Target: a CRM domain-containing protein from Bacillota.

Target sequence: MLNNQDKKYLRGLAQNLSPLVQIGKSGLSMNVYDTLDTALEAHELVKVNLLKTAPLETREAAIECAANTHAEVVHIVGRTFILYRRSKENKLGLKK

Starting nanobody: EVQLVESGGGVVQPGGSLRLSCAASGFTFSLFIMYWYRQAAGIERELIASIIPNGKTRYVDSVKGRFTISRDNSENTMYLQMNSLRAEDTGLYYCAALDVSGGTINVDDDYLYWGQGTLVTVSS

Predicted complex (target, then binder):
């Protein structure tokens, strides 16, 4: 869905984001996916932080969260990852 | 003060139905993710159904097709319609809520608001 130019643009925007969602000791669950669905619809671009207590690695979390929310992984850095999903409002204005 | 009060629990025969309610107060109900959890004797509380502010629902496999979560934002009330009840559904049913309206959202059970629970017993 995203081309390389769009990913580059989104990574640039994400640099100034603070983590909106933090995943802790309970790891991935329906709660995480529900929270991400809500955040992605509101913001389209969501930075997620994996707390030290989380029982999984960042790449694993990014892949599973993207799959369960139908989002795309834009970037993975350290213990953070960036998800993108187009909302009904198409707030960021990206083409398909 | 956030308050969640469950009702509608009781004793029912296998194959029967119950409808649980969760009355909420002390917060902007339409902005929260709402949950049903259940706890059987001797085991940890488990999430079984959720509904987010836009009305999207999720269920665990053991209740899919039998239970329906819904919310009425004008009444600040969440519901759980339980059909085709089985003995394994016996337990305390808890309403829970997560505030997703603010800044950073911590997604752990420690950040949920909880009701006191309503007992459901499925027995012949």
């Amino acid at each position: 869905m995203l081309n390389n130019q769009d990913k580059k643009y989104l990574r640039g925007l994400a640099q100034n984001l603070s983590p909106l969602v933090q995943i802790g000791k309970s790891g991935l669950s329906m709660n995480v996916y529900d929270t991400l669905d809500t955040a992605l619809e509101a913001h389209e671009l969501v930075k997620v932080n994996l707390l030290k207590t989380a029982p999984l690695e960042t790449r694993e979390a990014a892949i599973e969260c993207a799959a369960n929310t139908h989002a795309e992984v834009v970037h993975i850095v350290g213990r953070t990852f960036i998800l993108y999903r187009r909302s009904k409002e198409n707030k960021l204005g990206l083409k398909k | 003060e956030v308050q969640l009060v469950e009702s509608g629990g009781g004793v029912v025969q296998p194959g029967g139905s119950l409808r649980l309610s969760c009355a909420a107060s002390g917060f902007t109900f339409s902005l929260f993710i709402m949950y049903w959890y259940r706890q059987a004797a001797g085991i940890e509380r488990e999430l079984i159904a959720s509904i987010i502010p836009n009305g999207k629902t999720r269920y665990v496999d053991s209740v899919k097709g039998r239970f329906t979560i819904s919310r009425d934002n004008s009444e600040n009330t969440m519901y759980l319609q339980m059909n085709s009840l089985r003995a394994e559904d016996t337990g305390l049913y808890y309403c829970a809520a997560l505030d997703v309206s603010g800044g950073t959202i911590n997604v752990d059970d420690d950040y949920l608001y909880w009701g006191q629970g309503t007992l459901v017993t499925v027995s012949s």

All structures and binding effects here are computed predictions, which only experiments could confirm.

## Round 1: Positions 104 and 105

In the binder's CDR3, T104 hydrogen-bonds to the backbone of target P19 and touches Q22, while I105 pairs backbones with target L20 and Q22 and touches T35. What follows from T to R at position 104 plus I to Y at position 105?

Result: The variant is predicted to bind more weakly, so the starting design remains the template. R104 only grazes target L20, Y105 has no steady contact, and binder V107 and D108 lose hydrogen bonds. The bulkier pair probably disrupts the backbone pairing.

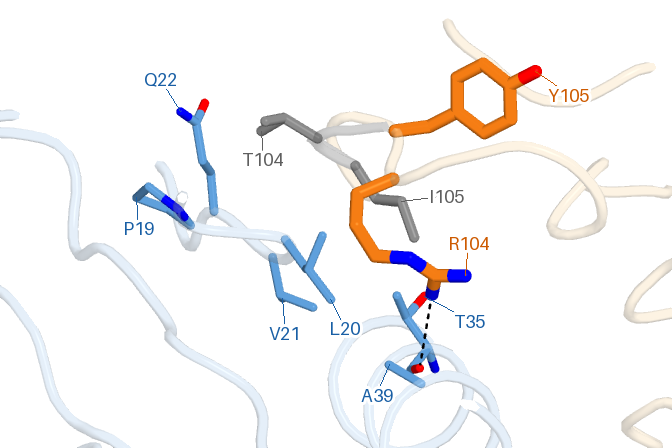
T to R at position 104 and I to Y at position 105 near target L20 and Q22, with old side chains gray, new ones orange and target residues blue. Here and below, any dashes link polar atoms that lie close in one sampled model; a bond that most other predictions lack is treated as absent in the text.

## Round 2: Positions 106 and 108

CDR3's N106 grazes target Q22 and L51, while D108 touches target G24 and hydrogen-bonds to S26. What about N to Y at position 106 with D to E at position 108?

Result: Tighter binding is predicted, and both mutations enter the template. Y106 rests against target Q22 and L51, and E108 adds hydrogen bonds to the target backbone at G24 and K25, though binder T104 loses its hydrogen bond. Either mutation could be responsible.

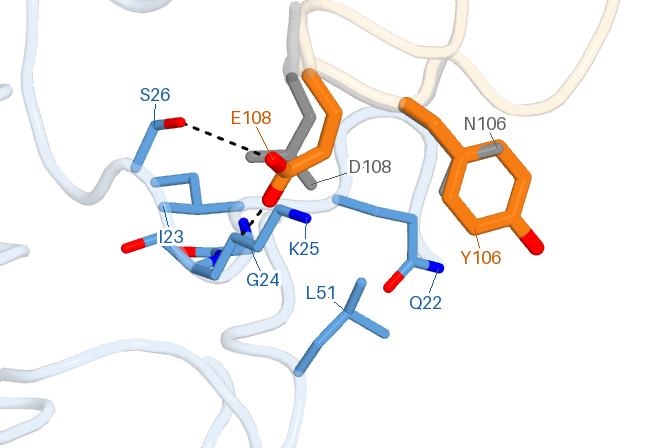
N to Y at position 106 and D to E at position 108, near target Q22, G24, K25 and L51.

## Round 3: Position 105

Binder I105 pairs backbones with target L20 and Q22 and lies against L20 and T35. What does I to P at position 105 do?

Result: It is predicted to bind more weakly and is dropped. P105 only brushes the target. Proline lacks a backbone amide hydrogen, which likely helps break the pairing.

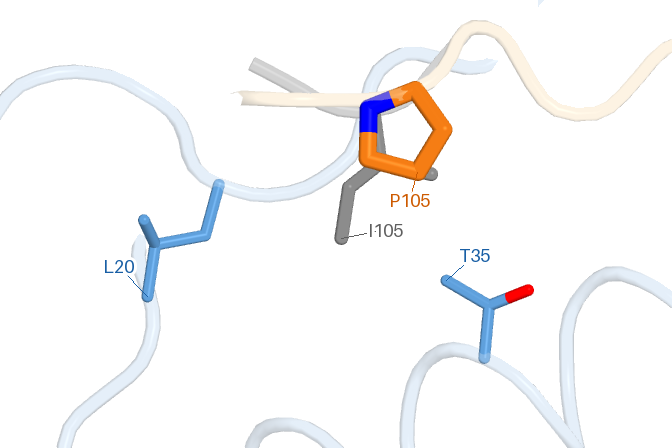
I to P at position 105, beside target L20 and T35.

## Round 4: Position 56

CDR2's K56 forms a salt bridge with target D37. How does K to M at position 56 fare?

Result: Predicted binding is about the same, and K56 stays. Methionine still touches target D37, suggesting that the charge contributes little.

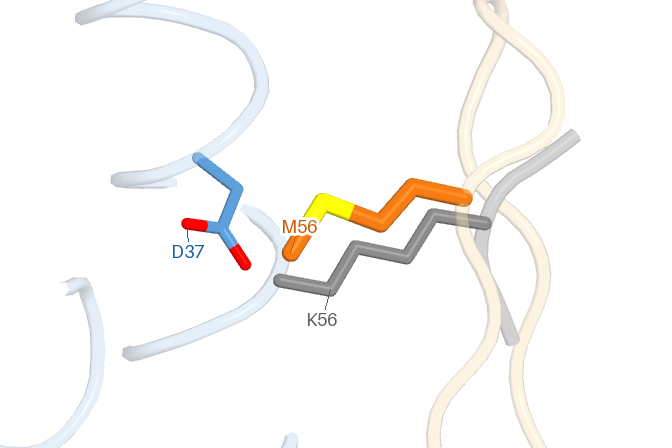
K to M at position 56, beside target D37.

## Round 5: Positions 33 and 110

CDR1's I33 touches target D34, and CDR3's D110 grazes target K25. What comes of I to L at position 33 with D to Y at position 110?

Result: The pair is predicted to bind much more weakly and is discarded. L33 touches target D34 and T35, Y110 finds no steady partner, and binder P53 leaves target T38. These shifts do not clearly explain so large a loss.

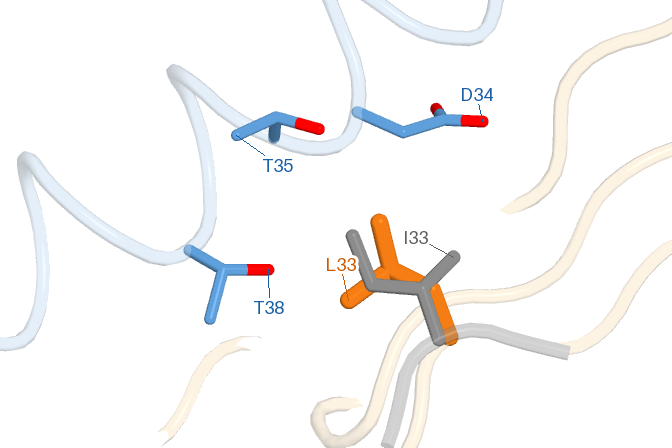
I to L at position 33, near target D34, T35 and T38.

## Round 6: Positions 52 and 103

CDR2's I52 lies against target D34 and D37, and CDR3's G103 brushes target L20. What about I to T at position 52 with G to D at position 103?

Result: This design is predicted to bind more tightly and becomes the template. T52 touches only target D34, while D103 grazes target P19 and L20. A small polar threonine may suit the acidic patch, but neither mutation is tested alone.

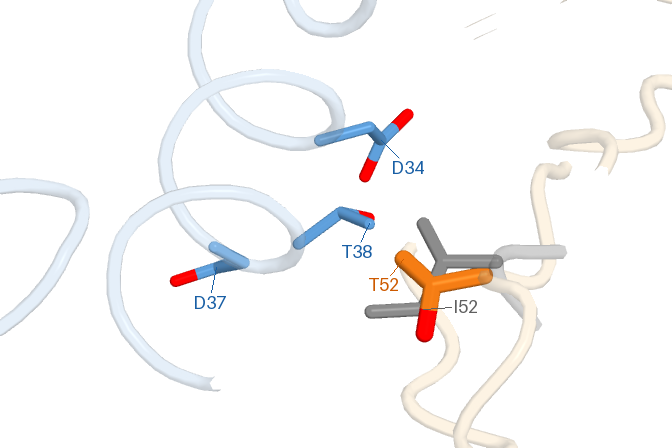
I to T at position 52, near target D34 and D37.

## Round 7: Position 33

Binder I33 now touches target D34 and T35. What does I to V at position 33 change?

Result: Weaker binding is predicted, so I33 stays. Valine keeps only the contact with target D34, probably being too short to reach T35.

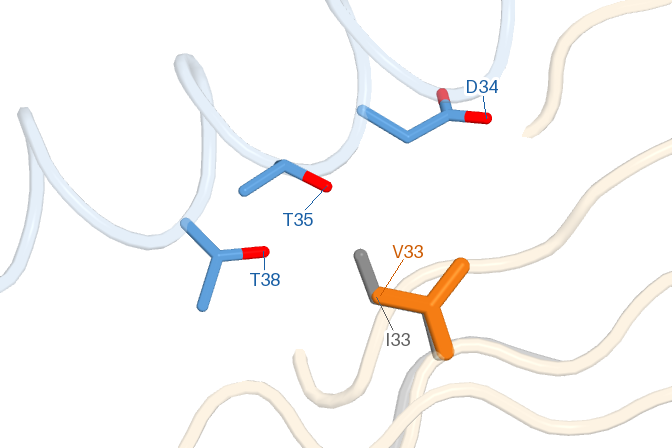
I to V at position 33, near target D34 and T35.

## Round 8: Position 98

CDR3's L98 grazes target T35. How does L to V at position 98 fare?

Result: The prediction is essentially unchanged, and L98 stays. V98 makes no steady contact, and binder D110 loses a salt bridge to target K25. Both interactions appear dispensable.

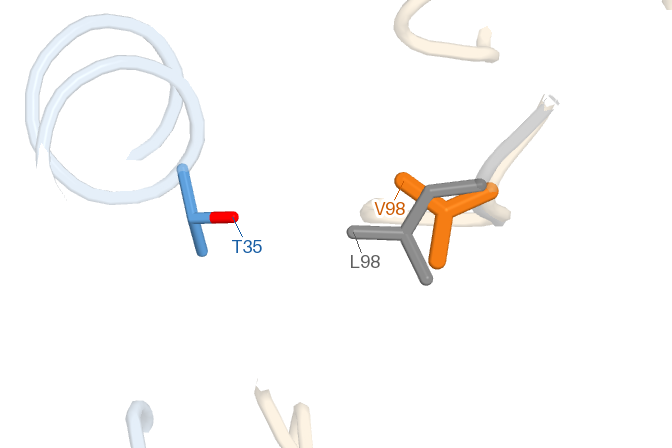
L to V at position 98, near target T35.

## Round 9: Positions 58 and 100

CDR2's R58 forms salt bridges with target D34 and D37, lies against M30 and Y33, and hydrogen-bonds to the N68 backbone. CDR3's V100 brushes target T35 and T38. What follows from R to Y at position 58 with V to N at position 100?

Result: The variant is predicted to bind far more weakly, and the template stands. No reliable bound arrangement emerges, so new contacts are unknown. Losing the arginine's network is a plausible cause, though N100 may contribute.

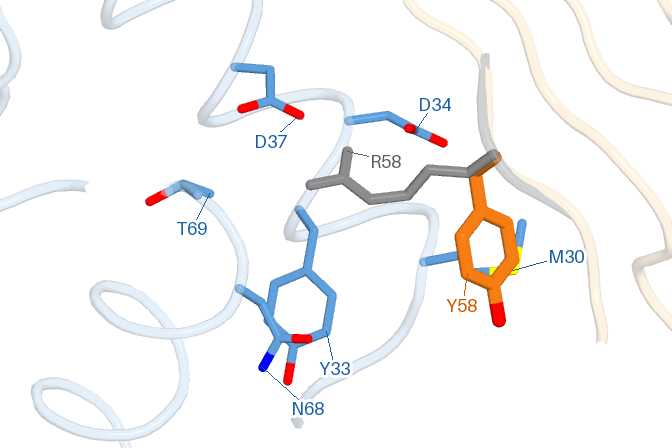
R to Y at position 58, overlaid on the template's pose near target M30, Y33, D34 and D37.

## Round 10: Position 104

Binder T104 rests against target Q22. What about T to W at position 104?

Result: Predicted binding weakens, so T104 stays. Tryptophan also touches target Q22, so the contacts offer no explanation, though its bulk may strain the loop.

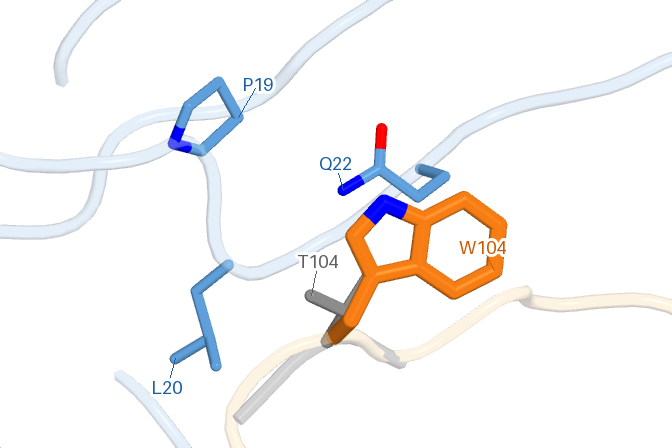
T to W at position 104, near target P19, L20 and Q22.

## Round 11: Position 109

CDR3's D109 lightly contacts target N31. What does D to L at position 109 do?

Result: It is predicted to bind more tightly, and L109 joins the template. Leucine makes no steady target contact, and binder D110 loses its salt bridge to target K25. The contacts leave this gain unexplained.

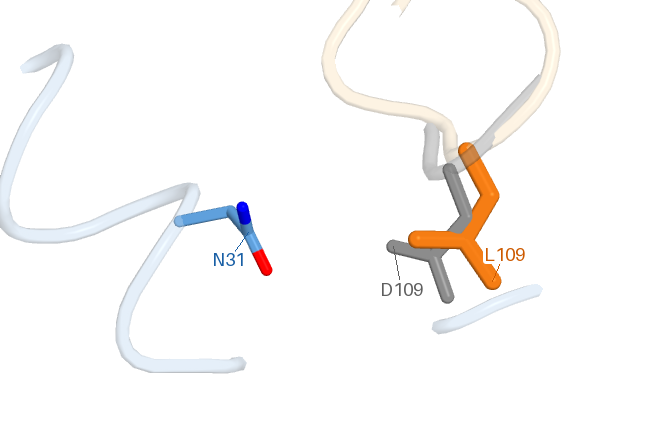
D to L at position 109, near target N31.

## Round 12: Positions 33 and 58

Binder I33 touches target D34 and T35, and binder R58 bridges target D34 and D37. What comes of I to L at position 33 with R to Y at position 58?

Result: Much weaker binding is predicted, and neither is kept. L33 retains both contacts, but Y58 touches only target M30. The lost salt bridges probably matter, although L33 also featured in round 5's large loss.

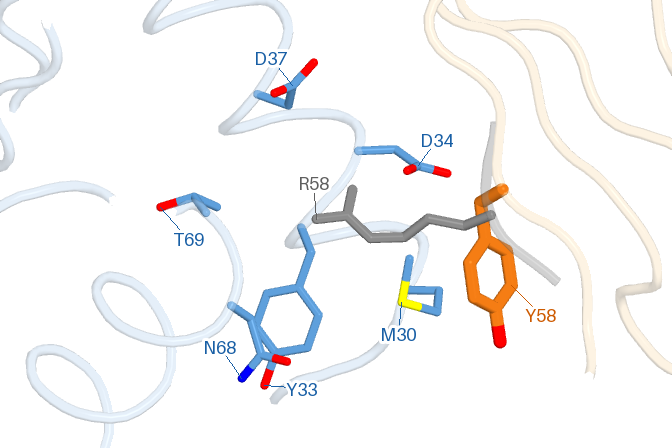
R to Y at position 58, near target M30, D34 and D37.

## Round 13: Position 108

Binder E108 hydrogen-bonds along the target loop from G24 to S26. How does the reversal, E to D at position 108, fare?

Result: It is predicted to bind about equally well, and E108 stays. Aspartate still hydrogen-bonds to target K25 and S26, and binder D110 regains its salt bridge. Either acid seems adequate, which points to Y106 as the likelier source of round 2's gain.

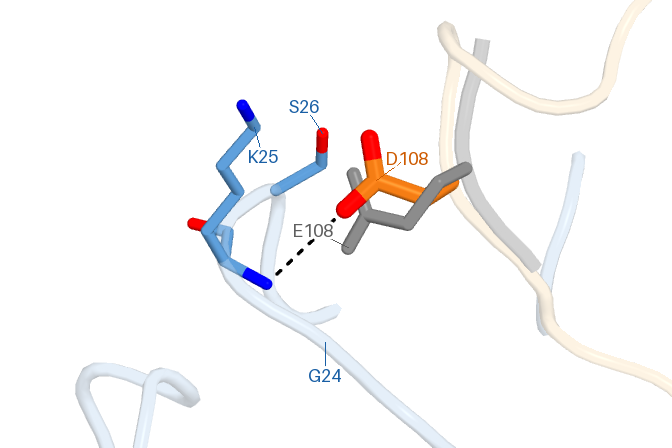
E to D at position 108, beside target G24, K25 and S26.

## Round 14: Positions 35 and 98

CDR1's Y35 hydrogen-bonds to target N31, and binder L98 grazes target T35. What about Y to F at position 35 with L to I at position 98?

Result: The pair is predicted to bind far more weakly and is dropped. I98 still grazes target T35, but binder F35 and framework Y37 both lack the former hydrogen bonds to target N31. Binder K56 also nears the like-charged target R85. Since position 98 tolerates valine, the missing hydroxyl is the likelier cause, though it is not isolated.

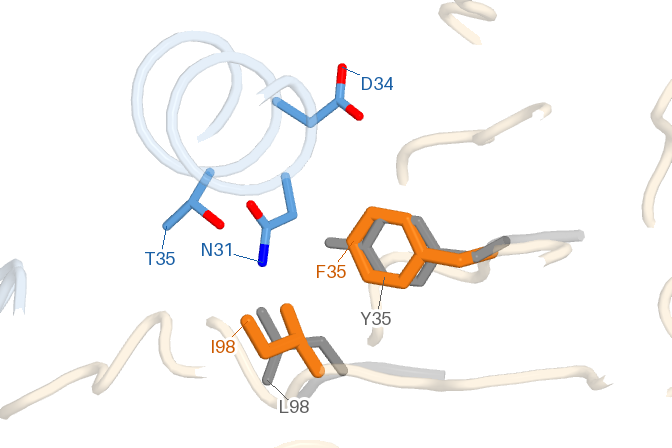
Y to F at position 35 and L to I at position 98, near target N31 and T35.

## Round 15: Positions 53 and 102

CDR2's P53 rests on target T38, and CDR3's G102 brushes target L20. What follows from P to T at position 53 with G to A at position 102?

Result: Binding is predicted to weaken, so the template stands. Both contacts persist and do not explain the loss. Replacing proline or glycine may alter the loops' preferred shapes.

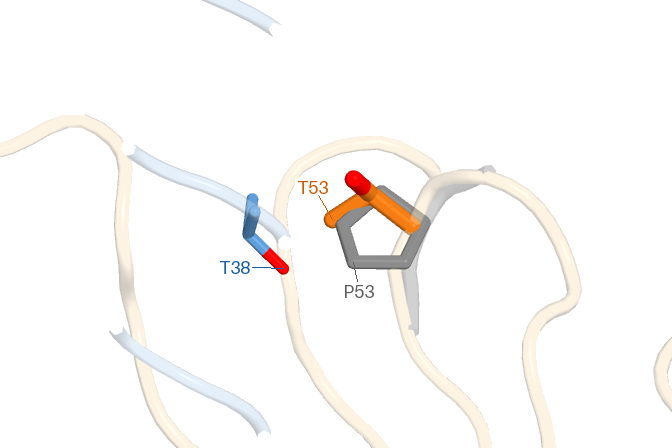
P to T at position 53, beside target T38.

## Round 16: Positions 58 and 59

Binder R58 pairs with target D34 and D37, while its neighbor Y59 grazes target M30. What about R to D at position 58 with Y to G at position 59?

Result: This variant is predicted to bind much more weakly and is discarded. Both residues still reach target M30, but D58 sits close to target D34. Repulsion probably replaces attraction, and glycine may also loosen the backbone.

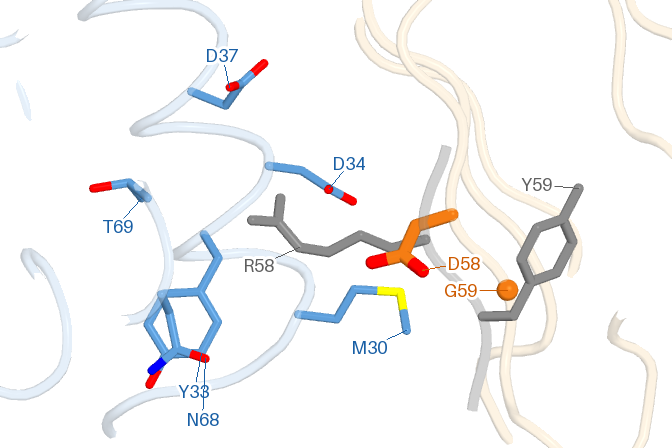
R to D at position 58 and Y to G at position 59, near target M30, D34 and D37.

## What the predictions favor

The best design is the template from round 11, predicted to bind far more tightly than the start. Its new residues are T52, D103, Y106, E108 and L109.

Final sequence: EVQLVESGGGVVQPGGSLRLSCAASGFTFSLFIMYWYRQAAGIERELIASITPNGKTRYVDSVKGRFTISRDNSENTMYLQMNSLRAEDTGLYYCAALDVSGDTIYVELDYLYWGQGTLVTVSS

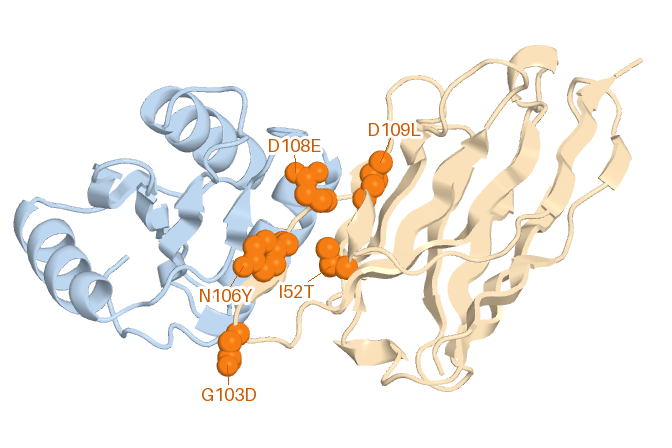
The final complex, with the target pale blue, the binder pale orange and the mutated side chains as orange spheres.

Along the target helix, the predictions favor binder R58 against target D34 and D37, and hydroxyl-bearing binder Y35 and Y37 against target N31. Isoleucine is preferred at binder position 33, where it reaches target T35.

In CDR3, they favor I105 and V107 pairing backbones with the target around Q22, a small threonine at 104, probably an aromatic ring at 106 against target Q22 and L51, and either acid at 108 for the target loop around S26. Leucine at 109 and the combination of T52 and D103 are also favored, for less clear reasons.

They argue against replacing binder R58, shortening I33, putting proline at 105 or adding bulk at 104. Paired mutations also suggest caution about leucine at 33, removing the Y35 hydroxyl, or changing P53 and G102 together.